Student: What surface does this nanobody cover on its target, an ApeI dehydratase-like domain-containing protein from Alteromonadaceae?

Tutor: A largely hydrophobic patch of helices, loops and strands, bordered by charged residues. All structures and outcomes here are computed predictions, unconfirmed by experiment.

Student: The target sequence is: MTDIHALKALFNAQEGPDITAIKMDEASAEITLKVSEDLAWFDGHFPDHKVLPGVVQIDWAGKLAKALFISDSRFHQLTNIKFKTMVMPGAQMQLTLNHNADKGSVSFHFSNETDSFSTGSFKFSAS

The starting binder is: QLQLVETGGGLVKPGGSLRLSCVVSGFTYRLYVDAWVRQAPGKELEWVSSIFPPYGYTYYEDSVKGRFTISTDNAKNTLYLQMSSLKPEDTAVYYCARGSDGSFDDVGAFDHWGQGTQVTVSS

Predicted structure:
Amino acid sequence: MTDIHALKALFNAQEGPDITAIKMDEASAEITLKVSEDLAWFDGHFPDHKVLPGVVQIDWAGKLAKALFISDSRFHQLTNIKFKTMVMPGAQMQLTLNHNADKGSVSFHFSNETDSFSTGSFKFSAS
Amino acid sequence: QLQLVETGGGLVKPGGSLRLSCVVSGFTYRLYVDAWVRQAPGKELEWVSSIFPPYGYTYYEDSVKGRFTISTDNAKNTLYLQMSSLKPEDTAVYYCARGSDGSFDDVGAFDHWGQGTQVTVSS
Repeated sequence: MTDIHALKALFNAQEGPDITAIKMDEASAEITLKVSEDLAWFDGHFPDHKVLPGVVQIDWAGKLAKALFISDSRFHQLTNIKFKTMVMPGAQMQLTLNHNADKGSVSFHFSNETDSFSTGSFKFSAS
Repeated sequence: QLQLVETGGGLVKPGGSLRLSCVVSGFTYRLYVDAWVRQAPGKELEWVSSIFPPYGYTYYEDSVKGRFTISTDNAKNTLYLQMSSLKPEDTAVYYCARGSDGSFDDVGAFDHWGQGTQVTVSS
């Protein structure tokens, strides 16, 4: 399923990524997105230094990974989380997702041409 | 404006149990990491446990694993730490904390803190 409109529907318009493109195969996806300057997440975080919260990056990656690869399973753990570079309002990013069915995981990486923003792995099980 | 208030501390004998509560009030994002952090007399802050409530992920420092349980009650905006099999080395001021950084065990990642509640484990 590669319908951008369905992916956008996972989020409130004021809270979600502005998804503009997706490339996908059986085990991976590359999602092009923009961090809108108008996102509600920037209200109060922080008044003189606005950055996209790390928990929001986790939420975006998790919802997209679940929708694309593991709709009937539940993530039960997030491992190897690293936040390397702050994500500013207006940022354009690529989200890379890699599904490893043998390990029961989906890894995520937010990046652009010059920066790595965050990485991590969601672990899932049938129950 | 976000306020965190701990209760439930006290004096308990080794092997005993306590349940700490942290009531959260004021403005909050719906995505956050909640944690318990403790400070023993003369020691640095030590991360104890974290929960990511939207997804239910829980994490524990090794020395409390199996003895402490972190949980939340979203209807009451309350974070809990159920402590059992308490040892004298668990004696500390316990703080609840909340952050949006996304880290679970880095004390520096928490933006909002309670005032703390004293737990004393002694015979």

Numbering is sequential along each chain, with no antibody scheme. Binder Leu31, in CDR1, rests against target Trp41, Val55, Val56 and Asp59. What does Leu31Tyr do?

Tutor: This variant is far less likely to bind, by the model. It has no reliable pose, but the ring probably overfills leucine's space.

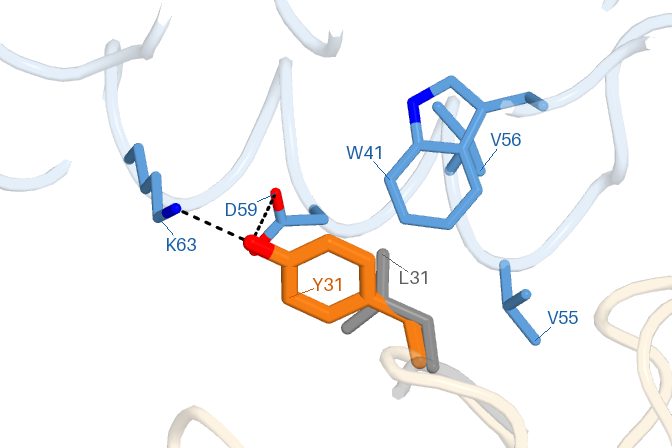
Leu31Tyr is shown, old side chain gray and new orange, with target Trp41, Val55, Val56 and Asp59 in blue. In every panel, a dashed line is a polar contact in that particular model; the description keeps to bonds found in a majority of the models.

Student: Binder Tyr57, in CDR2, touches target Phe75, His76 and Leu78. What about Tyr57His?

Tutor: The calculation disfavors it. Histidine hydrogen-bonds to Phe75's backbone and touches Phe75, His76 and Gln77, but loses Leu78. That hydrophobic contact may outweigh the new bond.

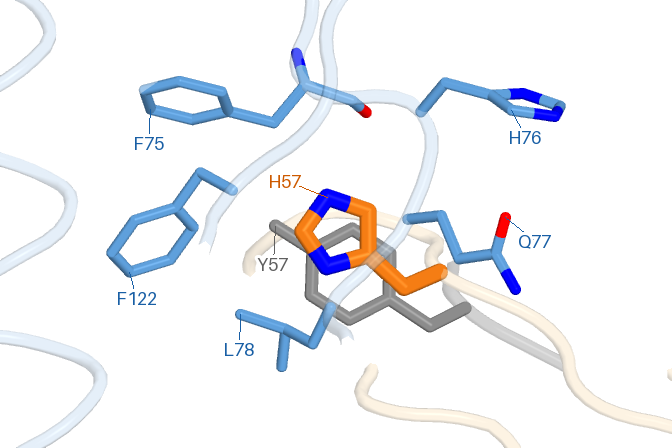
Tyr57His appears with target Phe75, His76, Gln77 and Leu78.

Student: Binder Tyr59 grazes target Gln77 and Leu78. How does Tyr59Leu fare?

Tutor: Predicted binding is about level, so the start remains the running best. Leucine makes no lasting contact, while binder Tyr55 gains target Phe75.

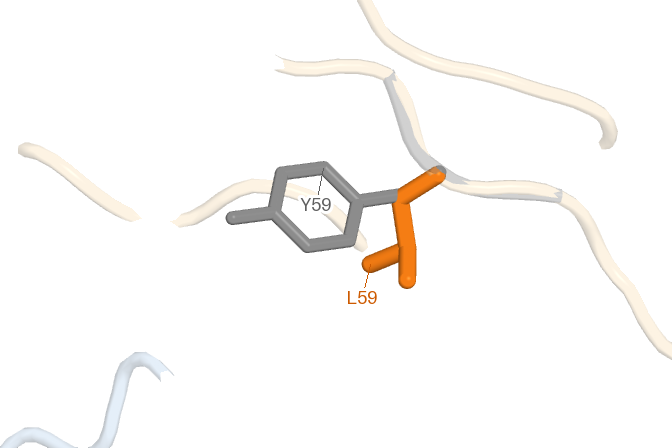
Tyr59Leu is shown with the old binder overlaid on the new pose and no target residue close enough to draw.

Student: And Tyr59Arg, replacing that same light contact?

Tutor: The calculation is again indifferent. Arginine holds no contact and binder Tyr55 again reaches Phe75, suggesting position 59 contributes little here.

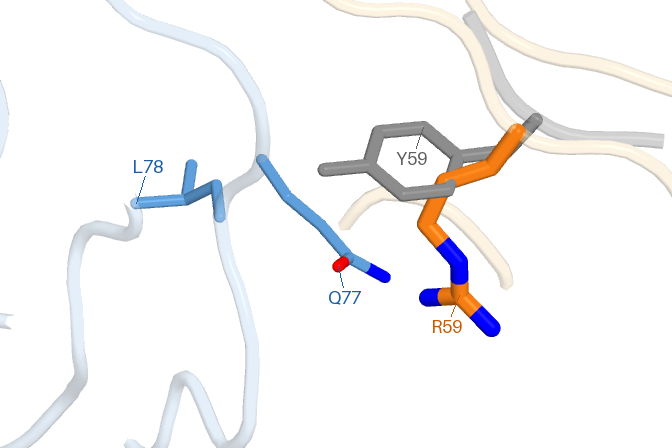
Tyr59Arg appears with target Gln77 and Leu78.

Student: Binder Gly102, in CDR3, skims target Gly54, Val55, Ile58, Ile81 and Phe83. What about Gly102Asn?

Tutor: It is expected to hurt. The model cannot place the binder confidently; perhaps there is no room for a side chain.

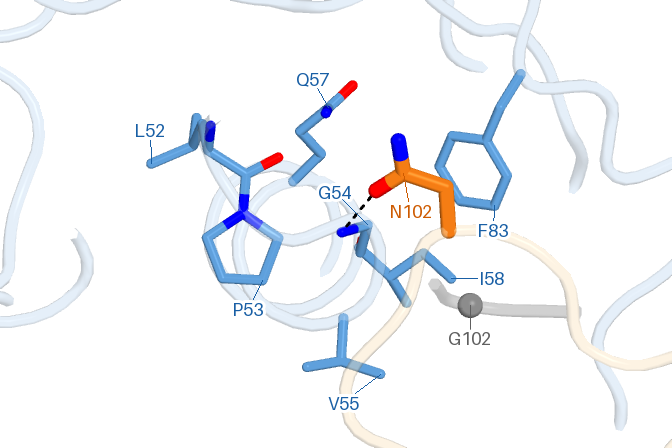
Gly102Asn appears with target Gly54, Val55, Ile58 and Phe83.

Student: Binder Ser103 brushes target Phe83. Does Ser103Gly matter?

Tutor: Predicted binding hardly changes. Glycine brushes Phe83 too, so the hydroxyl seems dispensable.

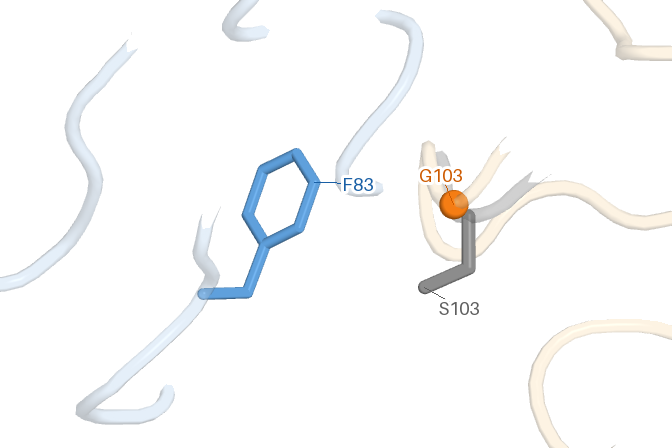
Ser103Gly is drawn beside target Phe83.

Student: Binder Phe52, in CDR2, lies against target Val55 and Ile58. What follows from Phe52Tyr?

Tutor: Binding is less likely, by the model. No dependable pose emerges, but burying a hydroxyl against those hydrocarbon side chains could be costly.

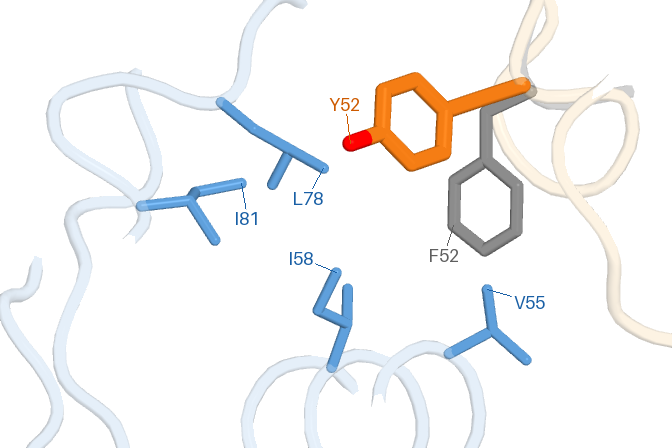
Phe52Tyr appears with target Val55, Ile58, Leu78 and Ile81.

Student: Binder Ser100 hydrogen-bonds to target His45 and, backbone to backbone, to Gly54 and Val55. What about Ser100Val?

Tutor: The calculation favors it, and it becomes the running best. Valine keeps the backbone bonds and trades the His45 bond for packing against target His45, Pro53 and Val55. This niche apparently suits a nonpolar group better than a hydroxyl.

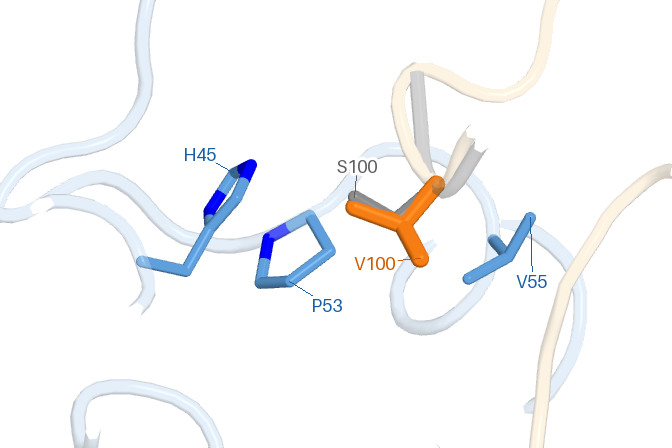
Ser100Val appears with target His45, Pro53 and Val55.

Student: With Val100 carried forward, how does Gly102Ser fare, where glycine skims the target around Val55 and Phe83?

Tutor: It is strongly disfavored by the calculation. The pose is uncertain, but even serine may be too large for this close approach.

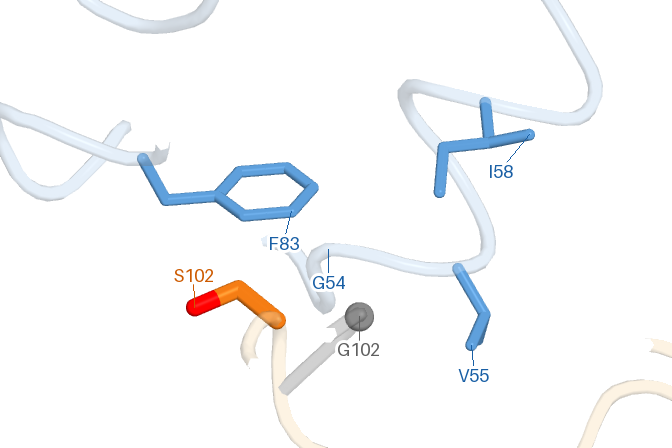
Gly102Ser appears with target Gly54, Val55, Ile58 and Phe83.

Student: Binder Val33 only just reaches target Val55. And Val33Leu?

Tutor: It is about as likely to bind, by the model, so valine stays. Leucine sits more fully against Val55, and the contacts do not explain why that brings no gain.

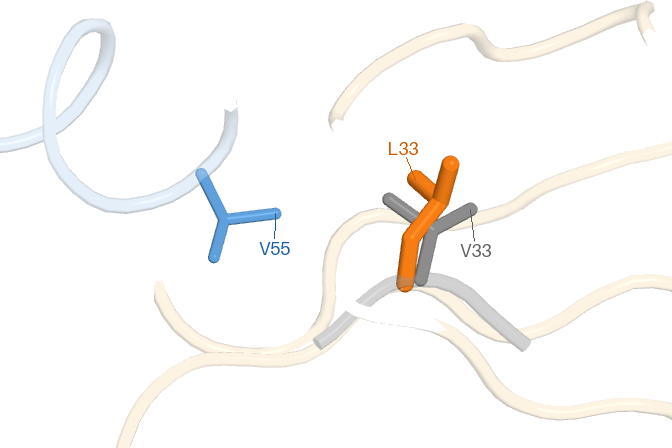
Val33Leu is drawn beside target Val55.

Student: What about Phe52Val, replacing the binder ring that meets target Val55 and Ile58?

Tutor: That is expected to hurt badly. No trustworthy pose results. Valine probably leaves a gap; together with the tyrosine variant, this suggests a need for bulk without polarity.

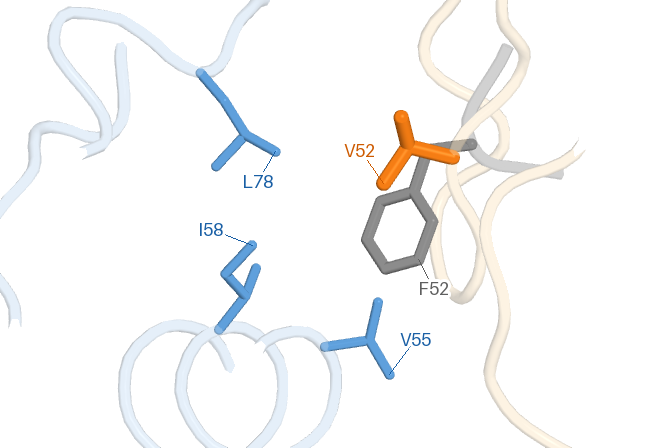
Phe52Val appears with target Val55, Ile58 and Leu78.

Student: Binder Asp111 has a glancing contact with target Phe46. What does Asp111Ser do?

Tutor: It is neutral in the calculation and is not kept. Serine has no persistent contact, so the position looks peripheral.

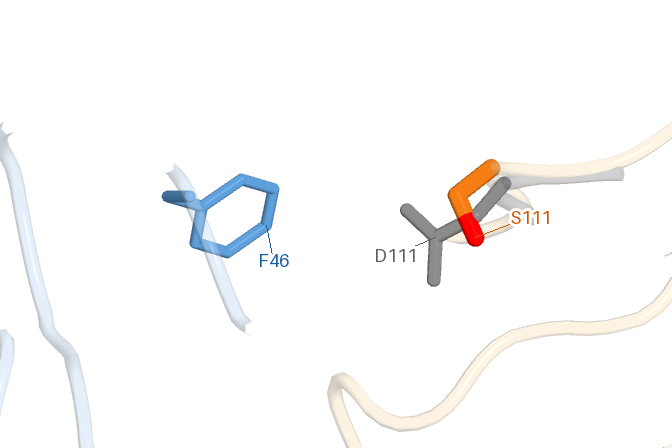
Asp111Ser is drawn with target Phe46.

Student: And Gly102Asn, at the glycine skimming target Val55 and its neighbors, now with binder Val100 present?

Tutor: The variant is much less likely to bind than the running best, by the model. Its placement is again unreliable, consistent with crowding.

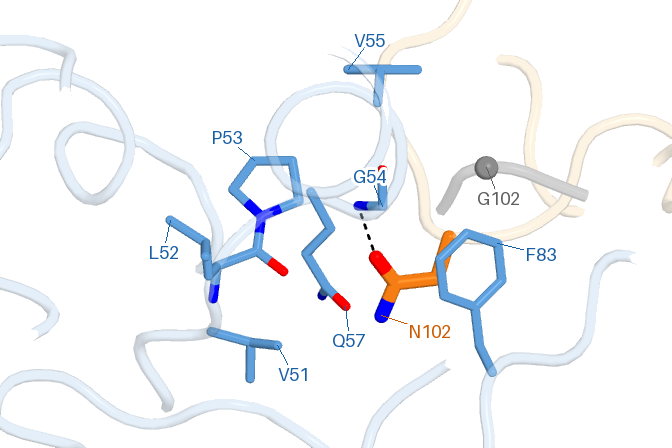
Gly102Asn appears with target Pro53, Gly54, Val55 and Phe83.

Student: Binder Tyr32 lightly touches target Val55. How about Tyr32Met?

Tutor: The calculation disfavors it. Methionine makes no stable contact, though so small a loss hardly explains the result. The ring might support CDR1's shape.

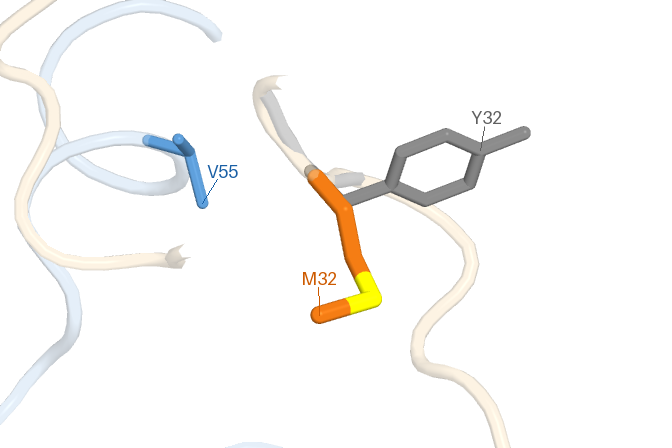
Tyr32Met is drawn with target Val55.

Student: In the running best, binder Tyr57 lies along target Phe75, His76, Gln77 and Leu78. What does Tyr57Val do?

Tutor: It is expected to help and is carried forward. Valine loses Phe75 but keeps the others, and binder Phe52 gains target Leu78. Given the histidine result, nonpolar character may matter more here than a ring.

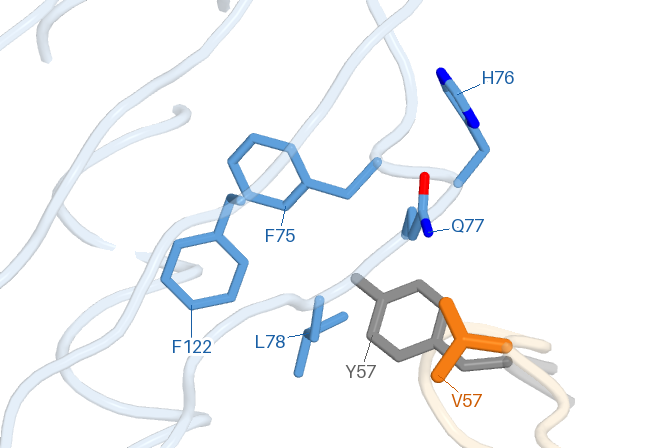
Tyr57Val appears with target Phe75, His76, Gln77 and Leu78.

Student: Binder Val57 now touches target His76, Gln77 and Leu78. What about Val57Phe?

Tutor: Binding is more likely, by the model, making this the running best. Phenylalanine keeps those contacts and adds target Phe75 and Phe122. Binder Tyr59 gains a hydrogen bond to target Gln77 and binder Phe104 reaches target Ile81, while Phe52 loses Leu78. The ring plausibly fills more space than valine, without the polarity of tyrosine or histidine.

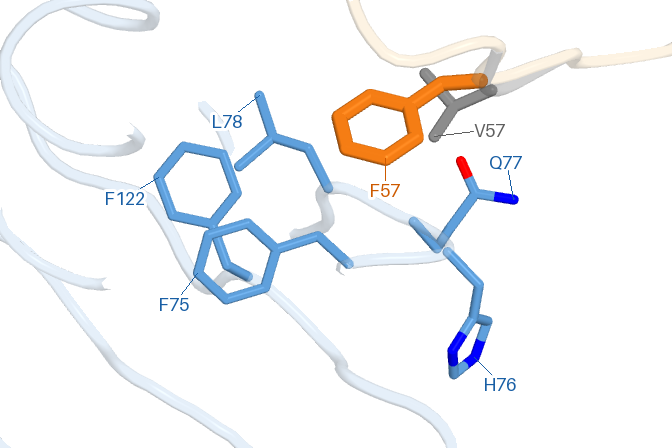
Val57Phe appears with target Phe75, His76, Gln77, Leu78 and Phe122.

Student: Binder Asp101 grazes target His45, Gly54, Val55 and Phe83. And Asp101Gly?

Tutor: It is expected neither to help nor to hurt, so aspartate stays. Glycine still grazes all but His45, suggesting the carboxylate adds little.

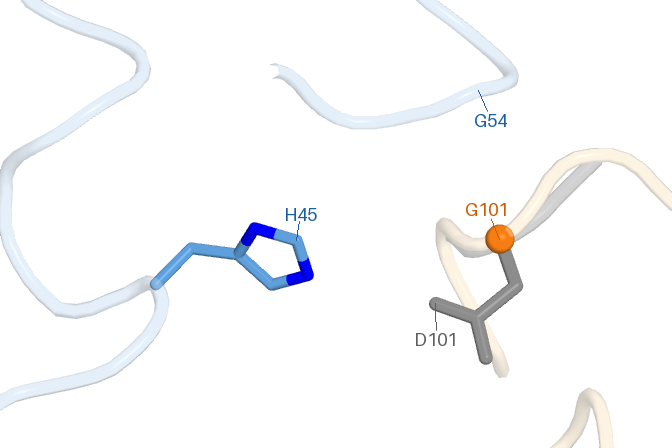
Asp101Gly appears with target His45 and Gly54.

Student: Binder Tyr29 leans on target Trp41 and His45 and hydrogen-bonds to their backbones and that of Asp43. What about Tyr29Pro?

Tutor: Predicted binding is about the same, and tyrosine stays. Proline maintains none of those contacts, so they do not explain this tolerance.

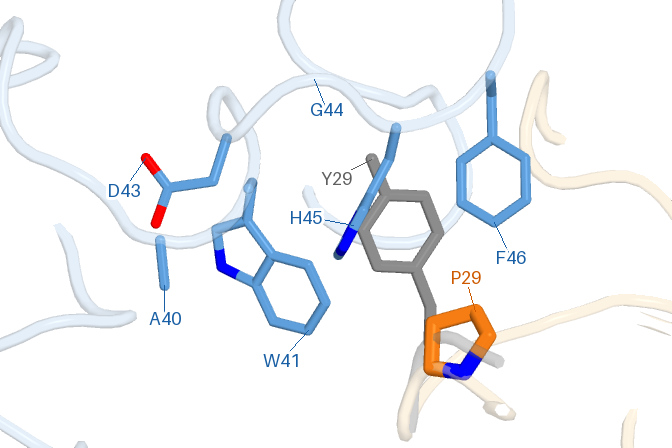
Tyr29Pro appears with target Trp41, Asp43 and His45.

Student: Which design is best overall?

Tutor: The one carrying Ser100Val and Tyr57Phe, which is far more likely to bind than the start, by the model, and has a confidently predicted interface. Its sequence is: QLQLVETGGGLVKPGGSLRLSCVVSGFTYRLYVDAWVRQAPGKELEWVSSIFPPYGFTYYEDSVKGRFTISTDNAKNTLYLQMSSLKPEDTAVYYCARGVDGSFDDVGAFDHWGQGTQVTVSS

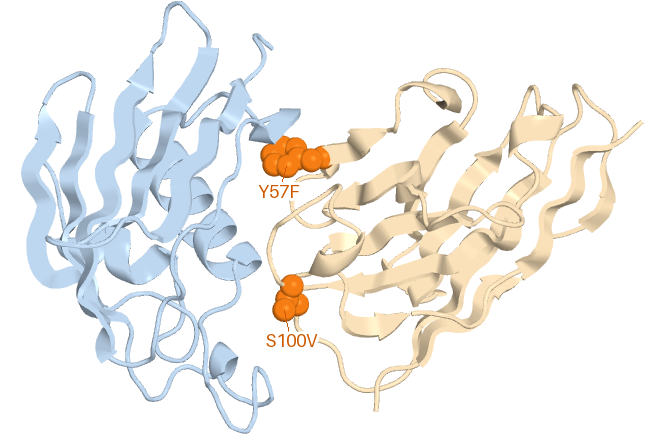
The final complex shows the target in pale blue and the binder in pale orange, with the changed side chains, Phe57 and Val100, as orange spheres.

Student: What does this target want from a binder?

Tutor: The predictions favor well-fitted nonpolar side chains. Around target Val55, that means binder Leu31, Phe52 and Val100, with the backbone bonds of position 100 preserved. Along target Phe75, Leu78 and Phe122, they favor phenylalanine at binder position 57.

Binder Arg30's salt bridge to target Glu15, Tyr55's hydrogen bond to target Asp59 and Phe104's contact with target Leu78 persist, though no variant tests them. Binder positions 29, 33, 59, 101, 103 and 111 tolerate the edits tried, without predicted gain.

The predictions also favor keeping binder Gly102 and Tyr32, and avoiding tyrosine's bulk at 31, a smaller or hydroxyl-bearing side chain at 52, and polar rings at 57.